Single mutations in a minibinder against a YdeI or OmpD-associated protein

The target was the protein annotated as Bacteriocin-protection, YdeI or OmpD-Associated, or possibly one domain of it.

Target sequence: MAVPSEVARVEAALKNKGARELEWARWYCAMRQSVPSARPPDVKYWRAMAERVEEVLAPPPPPKVYPTKKKKADRGLGGVIPESK

Starting binder sequence: SSATRRRLRRLKREIVRKLKRGVRADDPRYVREFARYYRELIAVAREEEGSRRAASDVAFSVFFSALSQAYREAGGSAEDLSRLFRLAQRAAA

Predicted structure:
Amino acid sequence: MAVPSEVARVEAALKNKGARELEWARWYCAMRQSVPSARPPDVKYWRAMAERVEEVLAPPPPPKVYPTKKKKADRGLGGVIPESK
Amino acid sequence: SSATRRRLRRLKREIVRKLKRGVRADDPRYVREFARYYRELIAVAREEEGSRRAASDVAFSVFFSALSQAYREAGGSAEDLSRLFRLAQRAAA
Repeated sequence: MAVPSEVARVEAALKNKGARELEWARWYCAMRQSVPSARPPDVKYWRAMAERVEEVLAPPPPPKVYPTKKKKADRGLGGVIPESK
Repeated sequence: SSATRRRLRRLKREIVRKLKRGVRADDPRYVREFARYYRELIAVAREEEGSRRAASDVAFSVFFSALSQAYREAGGSAEDLSRLFRLAQRAAA
């Protein structure tokens, strides 16, 4: 009933990545897991949806290739870095 | 029916208004008040839904819509609103 339109709204938030819609979706998924009438498959479903929303909301991970140039910590000072920045 | 929909909208508006005045999830008076709202939403929805489970889904949708609206319009704490709703649901069960 109301659930199909709300599922579609969560899916749209995941696709379009609008910040407000993703926050709504995060909140909606969390609340759906709290409903006393929810059966275990429904809780599992909304938990998985919440994980998808959190993945999109998470900050991007740092680049996998870091600057590893030896001057960062390679001198005997163990990381004496010039003062700037 | 339109009468049921009108009653649900009226309840939603009242819930929104109460939430926007500020709530505290650790105040049992708020928990009891919103548990009553949640039970009333279920009772109204039950007039048209063939099962309590279906009526509870309608009540959830209306109550969450009110939470979302109150947060968007007045701000406050999404964490407090969520905790209040969870406690109210448990108290209404």

All structures and binding effects described here were predicted by computation, and none is an experimental observation.

1. Each design was compared with the template, the best binder up to that point, which at first was the starting sequence. L67V shortened a leucine on binder helix 3 that rested against target W27. The predicted change in binding was a large decrease. The design could not be placed reliably on the target, so its contacts were unknown. Valine may have been too short to reach the tryptophan, and its β-branched side chain is also less suited to a helix.

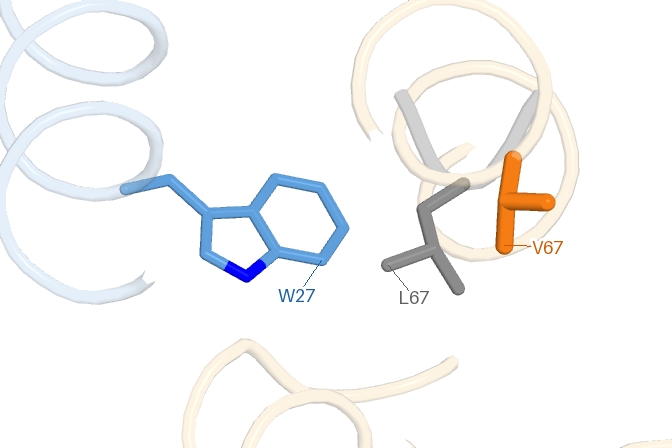
L67V overlaid on the template's pose near target W27, with the old side chain in gray, the new one in orange and target residues in blue. The close-ups each come from a single predicted structure, whose polar contacts are dashed; the text follows the consensus of the predictions, so the two can differ.

2. F64W enlarged a phenylalanine on binder helix 3 that lay among target W24, W27, Y28 and M31. Applied to this binder, the mutation was predicted to be detrimental to binding. No dependable model of the complex emerged. Tryptophan preserved the aromatic character, which suggested that its double ring was too large or awkwardly shaped for the space.

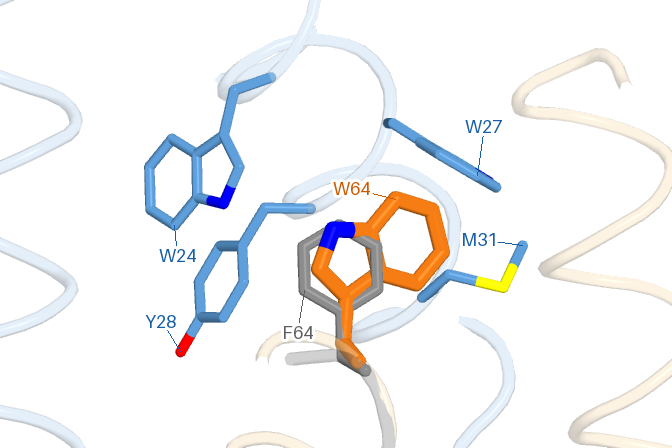
F64W overlaid on the template's pose among target W24, W27, Y28 and M31.

3. F64I exchanged the same binder ring, which touched three target aromatics and a methionine, for a branched aliphatic side chain. As a result, the modelled affinity decreased. The isoleucine reached target Y28 and M31 but neither tryptophan. Binder Y71 moved from target W27 to R20, while binder R72 gained a salt bridge with target E6 and contact with target R9. These additions apparently did not make up for the lost aromatic packing.

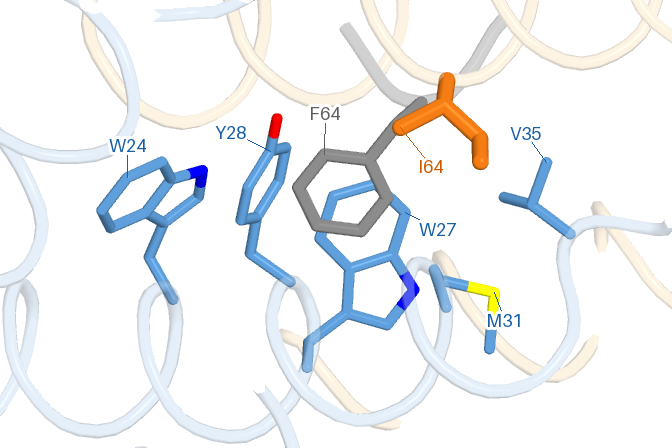
F64I shown with target W24, W27, Y28, M31 and V35.

4. S82V replaced a serine on binder helix 4 that hydrogen-bonded to target W27 and lay against target M31. The computed effect on binding was a decrease. The position of this design on the target was uncertain. Valine lacks a hydroxyl and adds bulk near the backbone, and either difference could have disturbed a close approach to the tryptophan.

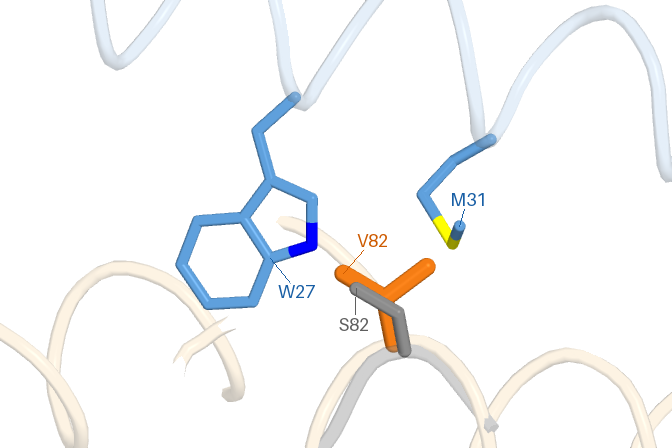
S82V superimposed on the template's pose beside target W27 and M31.

5. A78F introduced an aromatic ring on binder helix 4, where alanine had only grazed target W27. In this binder, the mutation was predicted to harm binding. The phenylalanine did lie against W27, so the contacts alone did not explain the result. One possibility was that a nonpolar ring made a poor neighbour for the nearby carboxylate of target E23.

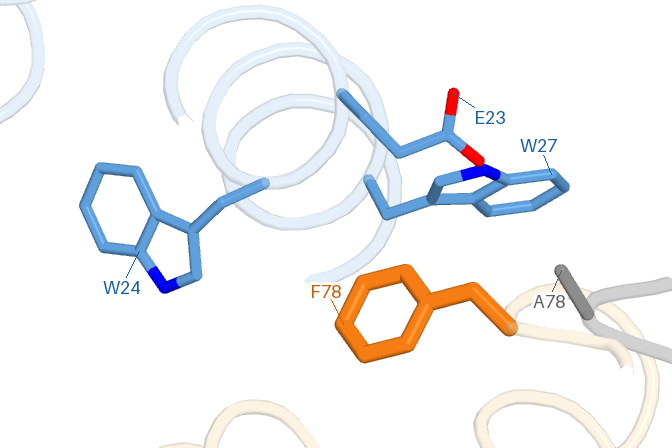
A78F shown with target E23, W24 and W27.

6. F64G removed the binder side chain that spanned target W24, W27, Y28 and M31. With this mutation, the predicted affinity fell. The modelling gave no trustworthy bound arrangement. Glycine would be expected to leave the hydrophobic patch uncovered, and its flexibility may also have loosened binder helix 3.

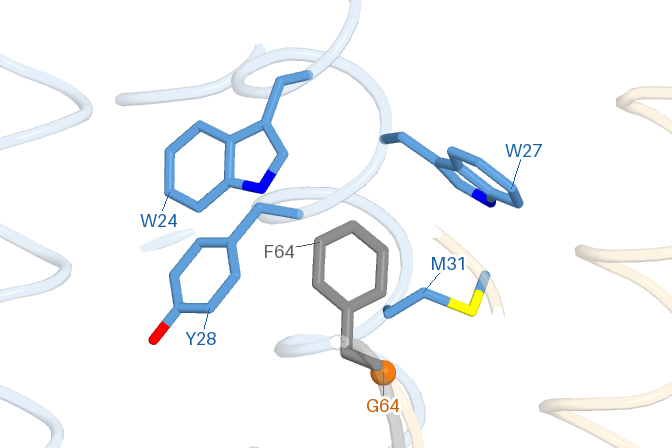
F64G overlaid on the template's pose with target W24, W27, Y28 and M31.

7. F64N put a small amide in place of the binder phenylalanine that contacted the target's aromatic cluster and M31. The predicted change in binding was a large decrease. Again, no reliable complex was obtained. Asparagine probably covered little of this largely nonpolar surface, and burying an amide without hydrogen-bond partners is generally costly.

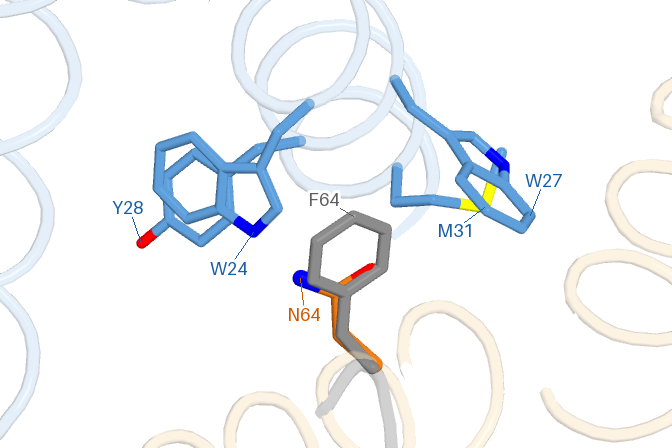
F64N superimposed on the template's pose among target W24, W27, Y28 and M31.

8. S82Y kept a hydroxyl but mounted it on a large ring, replacing the binder serine that bonded to target W27 and touched M31. Applied to the template, it was predicted to be detrimental to binding. The tyrosine lay against W27 without the hydrogen bond or the M31 contact, and binder L81 lost its contact with W27. Binder R53 now touched target S37, and binder Y71 formed a hydrogen bond to target E23 and a backbone hydrogen bond with target R20. The added bulk seemed to have shifted the binder into a less favorable fit.

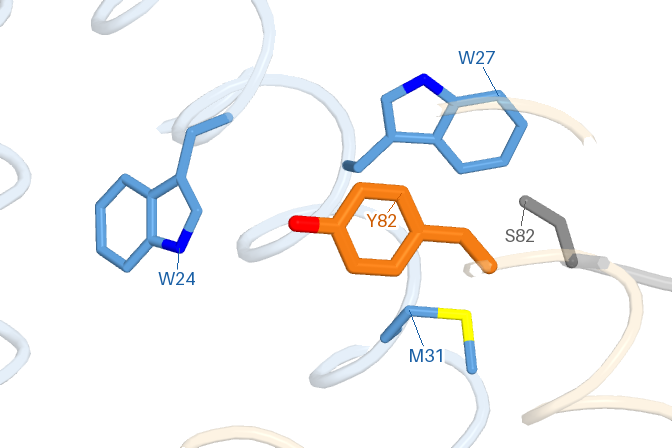
S82Y shown with target W24, W27 and M31.

9. S82L substituted a hydrophobic, helix-favoring residue for the binder serine next to target W27 and M31. As a result, the computed affinity decreased. The bound geometry was too uncertain to assign contacts. Taken with valine and tyrosine, leucine suggested that this position depended on small size, a well-placed hydroxyl or both.

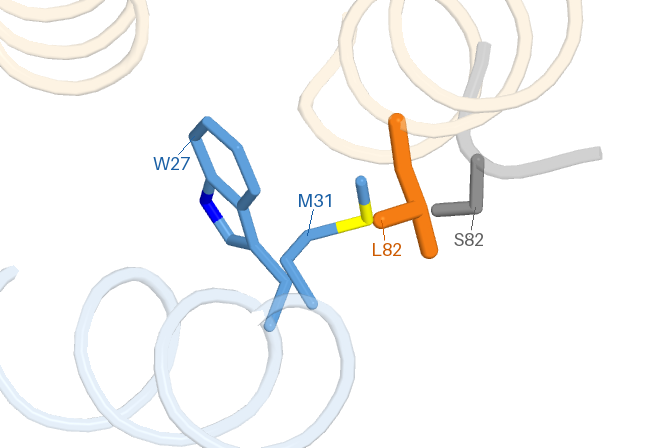
S82L shown with target W27 and M31.

10. A78R placed a long, positively charged side chain where the binder's alanine had made only marginal contact with target W27. The predicted change in binding was a large increase, and this design became the template. The arginine formed a salt bridge with target E23 and lay against W27. Since phenylalanine had also reached W27 without benefit, the charge pairing was the likelier source of the gain.

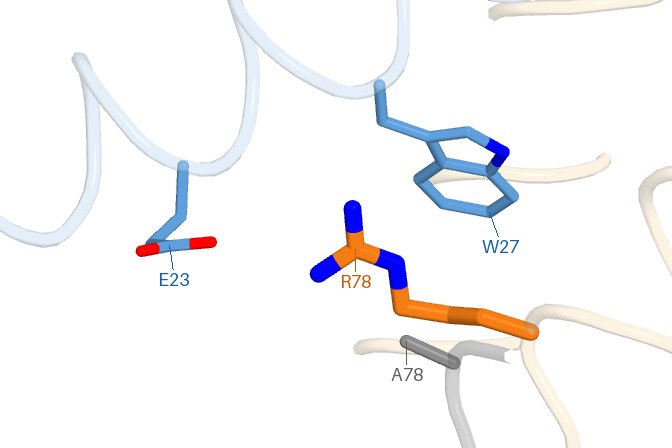
A78R shown with target E23 and W27.

11. L67M, made on the template carrying A78R, exchanged the binder leucine touching target W27 for an unbranched, more flexible side chain. Applied to this binder, it was predicted to be beneficial for binding, and the template thereafter carried both mutations. Methionine kept the W27 contact, while binder Q89 gained a hydrogen bond to the backbone of target S37. The contrast with valine suggested that reach and flexibility helped this position fit the indole ring, perhaps letting the binder settle better elsewhere.

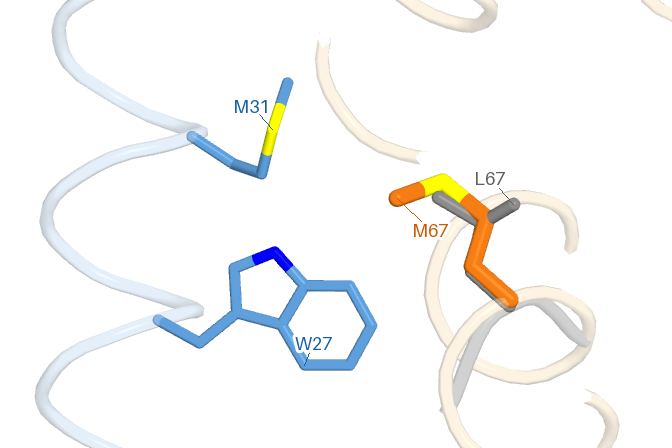
L67M shown with target W27 and M31.

12. S61V replaced a serine on binder helix 3 that hydrogen-bonded to target E6 and touched target V3. As a result, the modelled affinity dropped sharply. Valine contacted target A2 and E6 but could not supply the hydrogen bond. Binder D57 also lost its packing and hydrogen bond with target M1, and binder L81 parted from target W27. A nonpolar group beside the glutamate probably carried a local cost and unsettled more distant contacts as well.

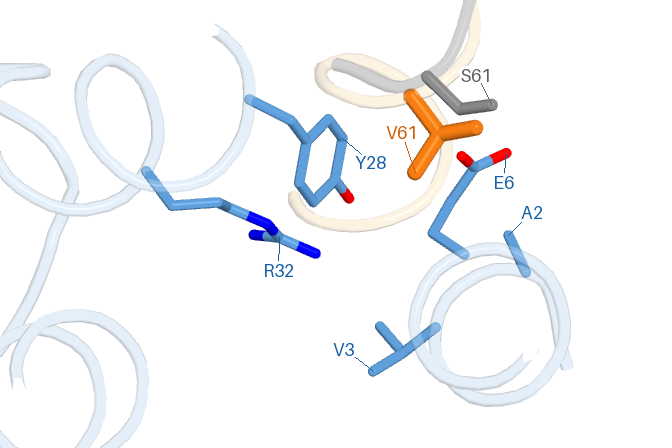
S61V shown with target A2, V3, E6, Y28 and R32.

13. S68F added a ring on binder helix 3, where serine had only brushed target W24 and W27. On this template, the mutation was predicted to weaken binding. The phenylalanine contacted both tryptophans and target E23, while binder R72 came up against the similarly charged target R20. Binder S61 shifted its packing from target V3 to E6, and binder F85 lost target V35. Charge repulsion and displaced packing may have outweighed the added aromatic contact.

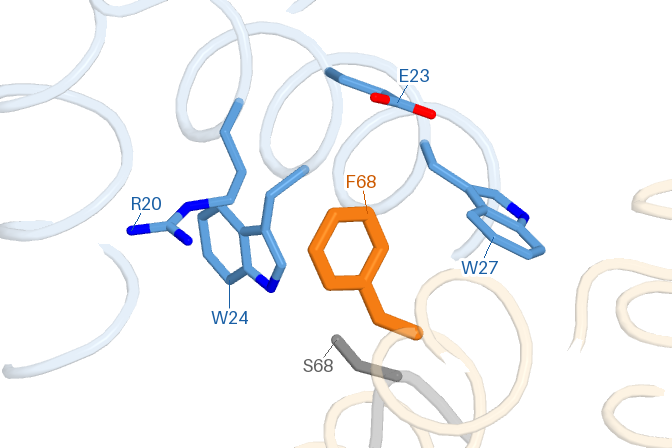
S68F shown with target R20, E23, W24 and W27.

14. R78V removed the binder arginine that paired with target E23 and rested on W27. The computed change in binding was a decrease. Valine retained contact with W27 but made no salt bridge, and binder F85, R86 and Q89 all lost contact with target V35. This supported the inference that hydrophobic contact alone was insufficient at position 78.

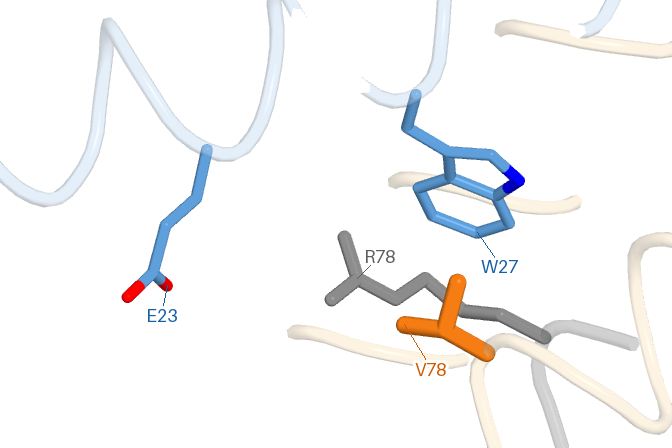
R78V shown with target E23 and W27.

15. F64V put a short, branched side chain in place of the binder ring seated among target W24, W27, Y28 and M31. Applied to the doubly mutated template, it was predicted to be severely detrimental to binding. The model could not settle on a convincing complex. Valine was presumably too small to span the patch, and the gains at binder positions 67 and 78 did not appear to make the ring dispensable.

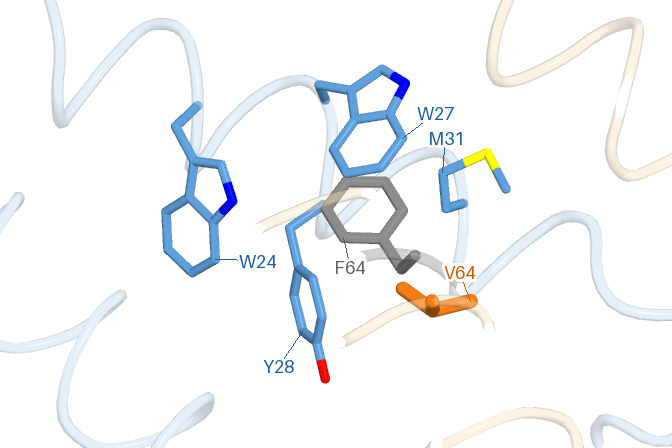
F64V overlaid on the template's pose among target W24, W27, Y28 and M31.

16. R86K conserved the positive charge of a residue on binder helix 4 that lay against target S34 and V35. With this mutation, the predicted affinity held roughly steady, and the template kept its arginine. Lysine preserved both contacts and also reached target P36. Either long, basic side chain seemed able to serve where the target's helix gave way to a loop.

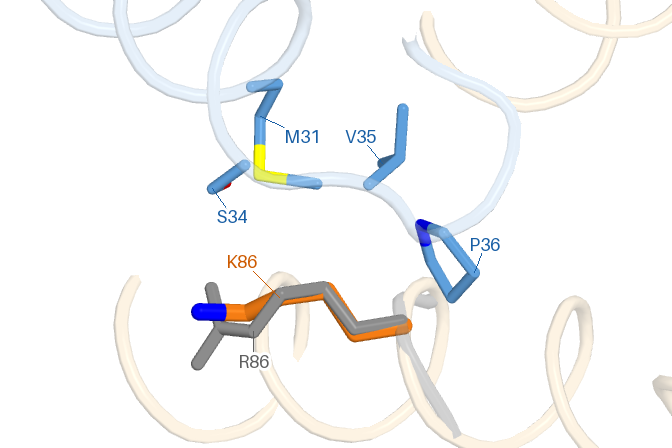
R86K shown with target M31, S34, V35 and P36.

17. D57L replaced an aspartate on binder helix 3 that formed a salt bridge with target R32, touched target M1 and hydrogen-bonded to its backbone. The predicted change in binding was a decrease. Leucine lay against target A2 and V3 instead, and binder F85 and R86 lost contact with target V35. The new nonpolar contacts were probably a poor exchange for the charge pair and hydrogen bond.

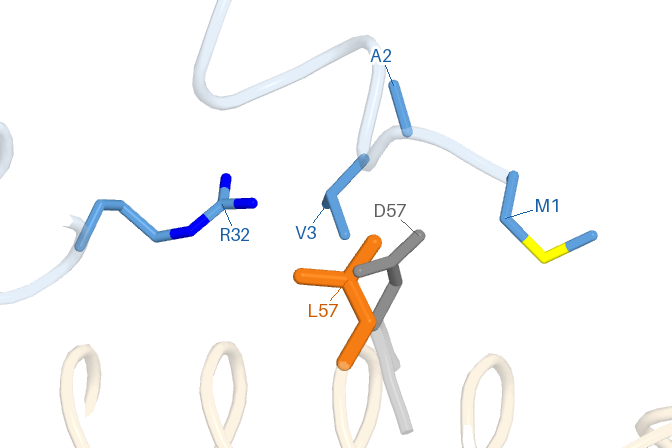
D57L shown with target M1, A2, V3 and R32.

The best design overall was L67M/A78R, which was predicted to bind far better than the starting binder and had a confidently modelled interface.

Final binder sequence: SSATRRRLRRLKREIVRKLKRGVRADDPRYVREFARYYRELIAVAREEEGSRRAASDVAFSVFFSAMSQAYREAGGSREDLSRLFRLAQRAAA

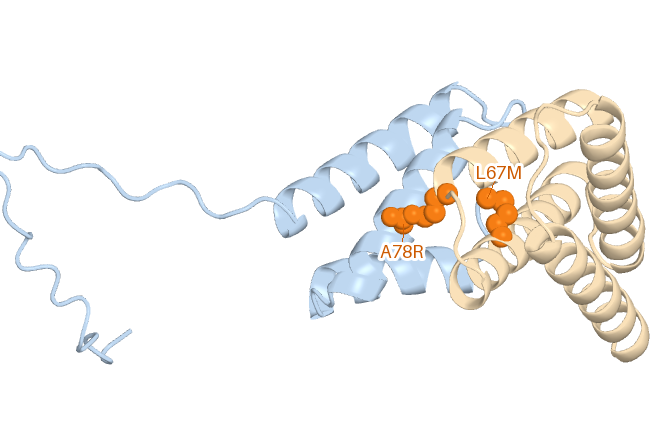
The whole final complex, with the target in pale blue, the binder in pale orange and the side chains changed by L67M/A78R as orange spheres.

The predictions favored a binder that covered the target's helical patch of W24, W27, Y28 and M31 with closely fitted hydrophobic side chains. At binder position 64, phenylalanine did better than every larger, smaller or polar replacement tried. At position 67, methionine was preferred to leucine, and leucine to valine. Binder Y71 and L81 also flanked target W27, binder F60 and F85 covered target M31 and V35, and binder Q89 and R90 met the loop around target P36, although none of these positions was mutated.

Around that core, the predictions favored matched polar partners: binder R78 for target E23, binder D57 for target R32 and the M1 backbone, and the small hydroxyl side chains of binder S61 and S82 for target E6 and W27, respectively. Binder position 86 accepted arginine or lysine. The models argued against replacing the polar partners with hydrophobic residues, adding phenylalanine at binder position 68 or 78, and possibly bringing positive charge near target R20. Extra packing against W27 did not by itself improve predicted binding, which appeared to depend on keeping the surrounding hydrogen bonds and charges well matched.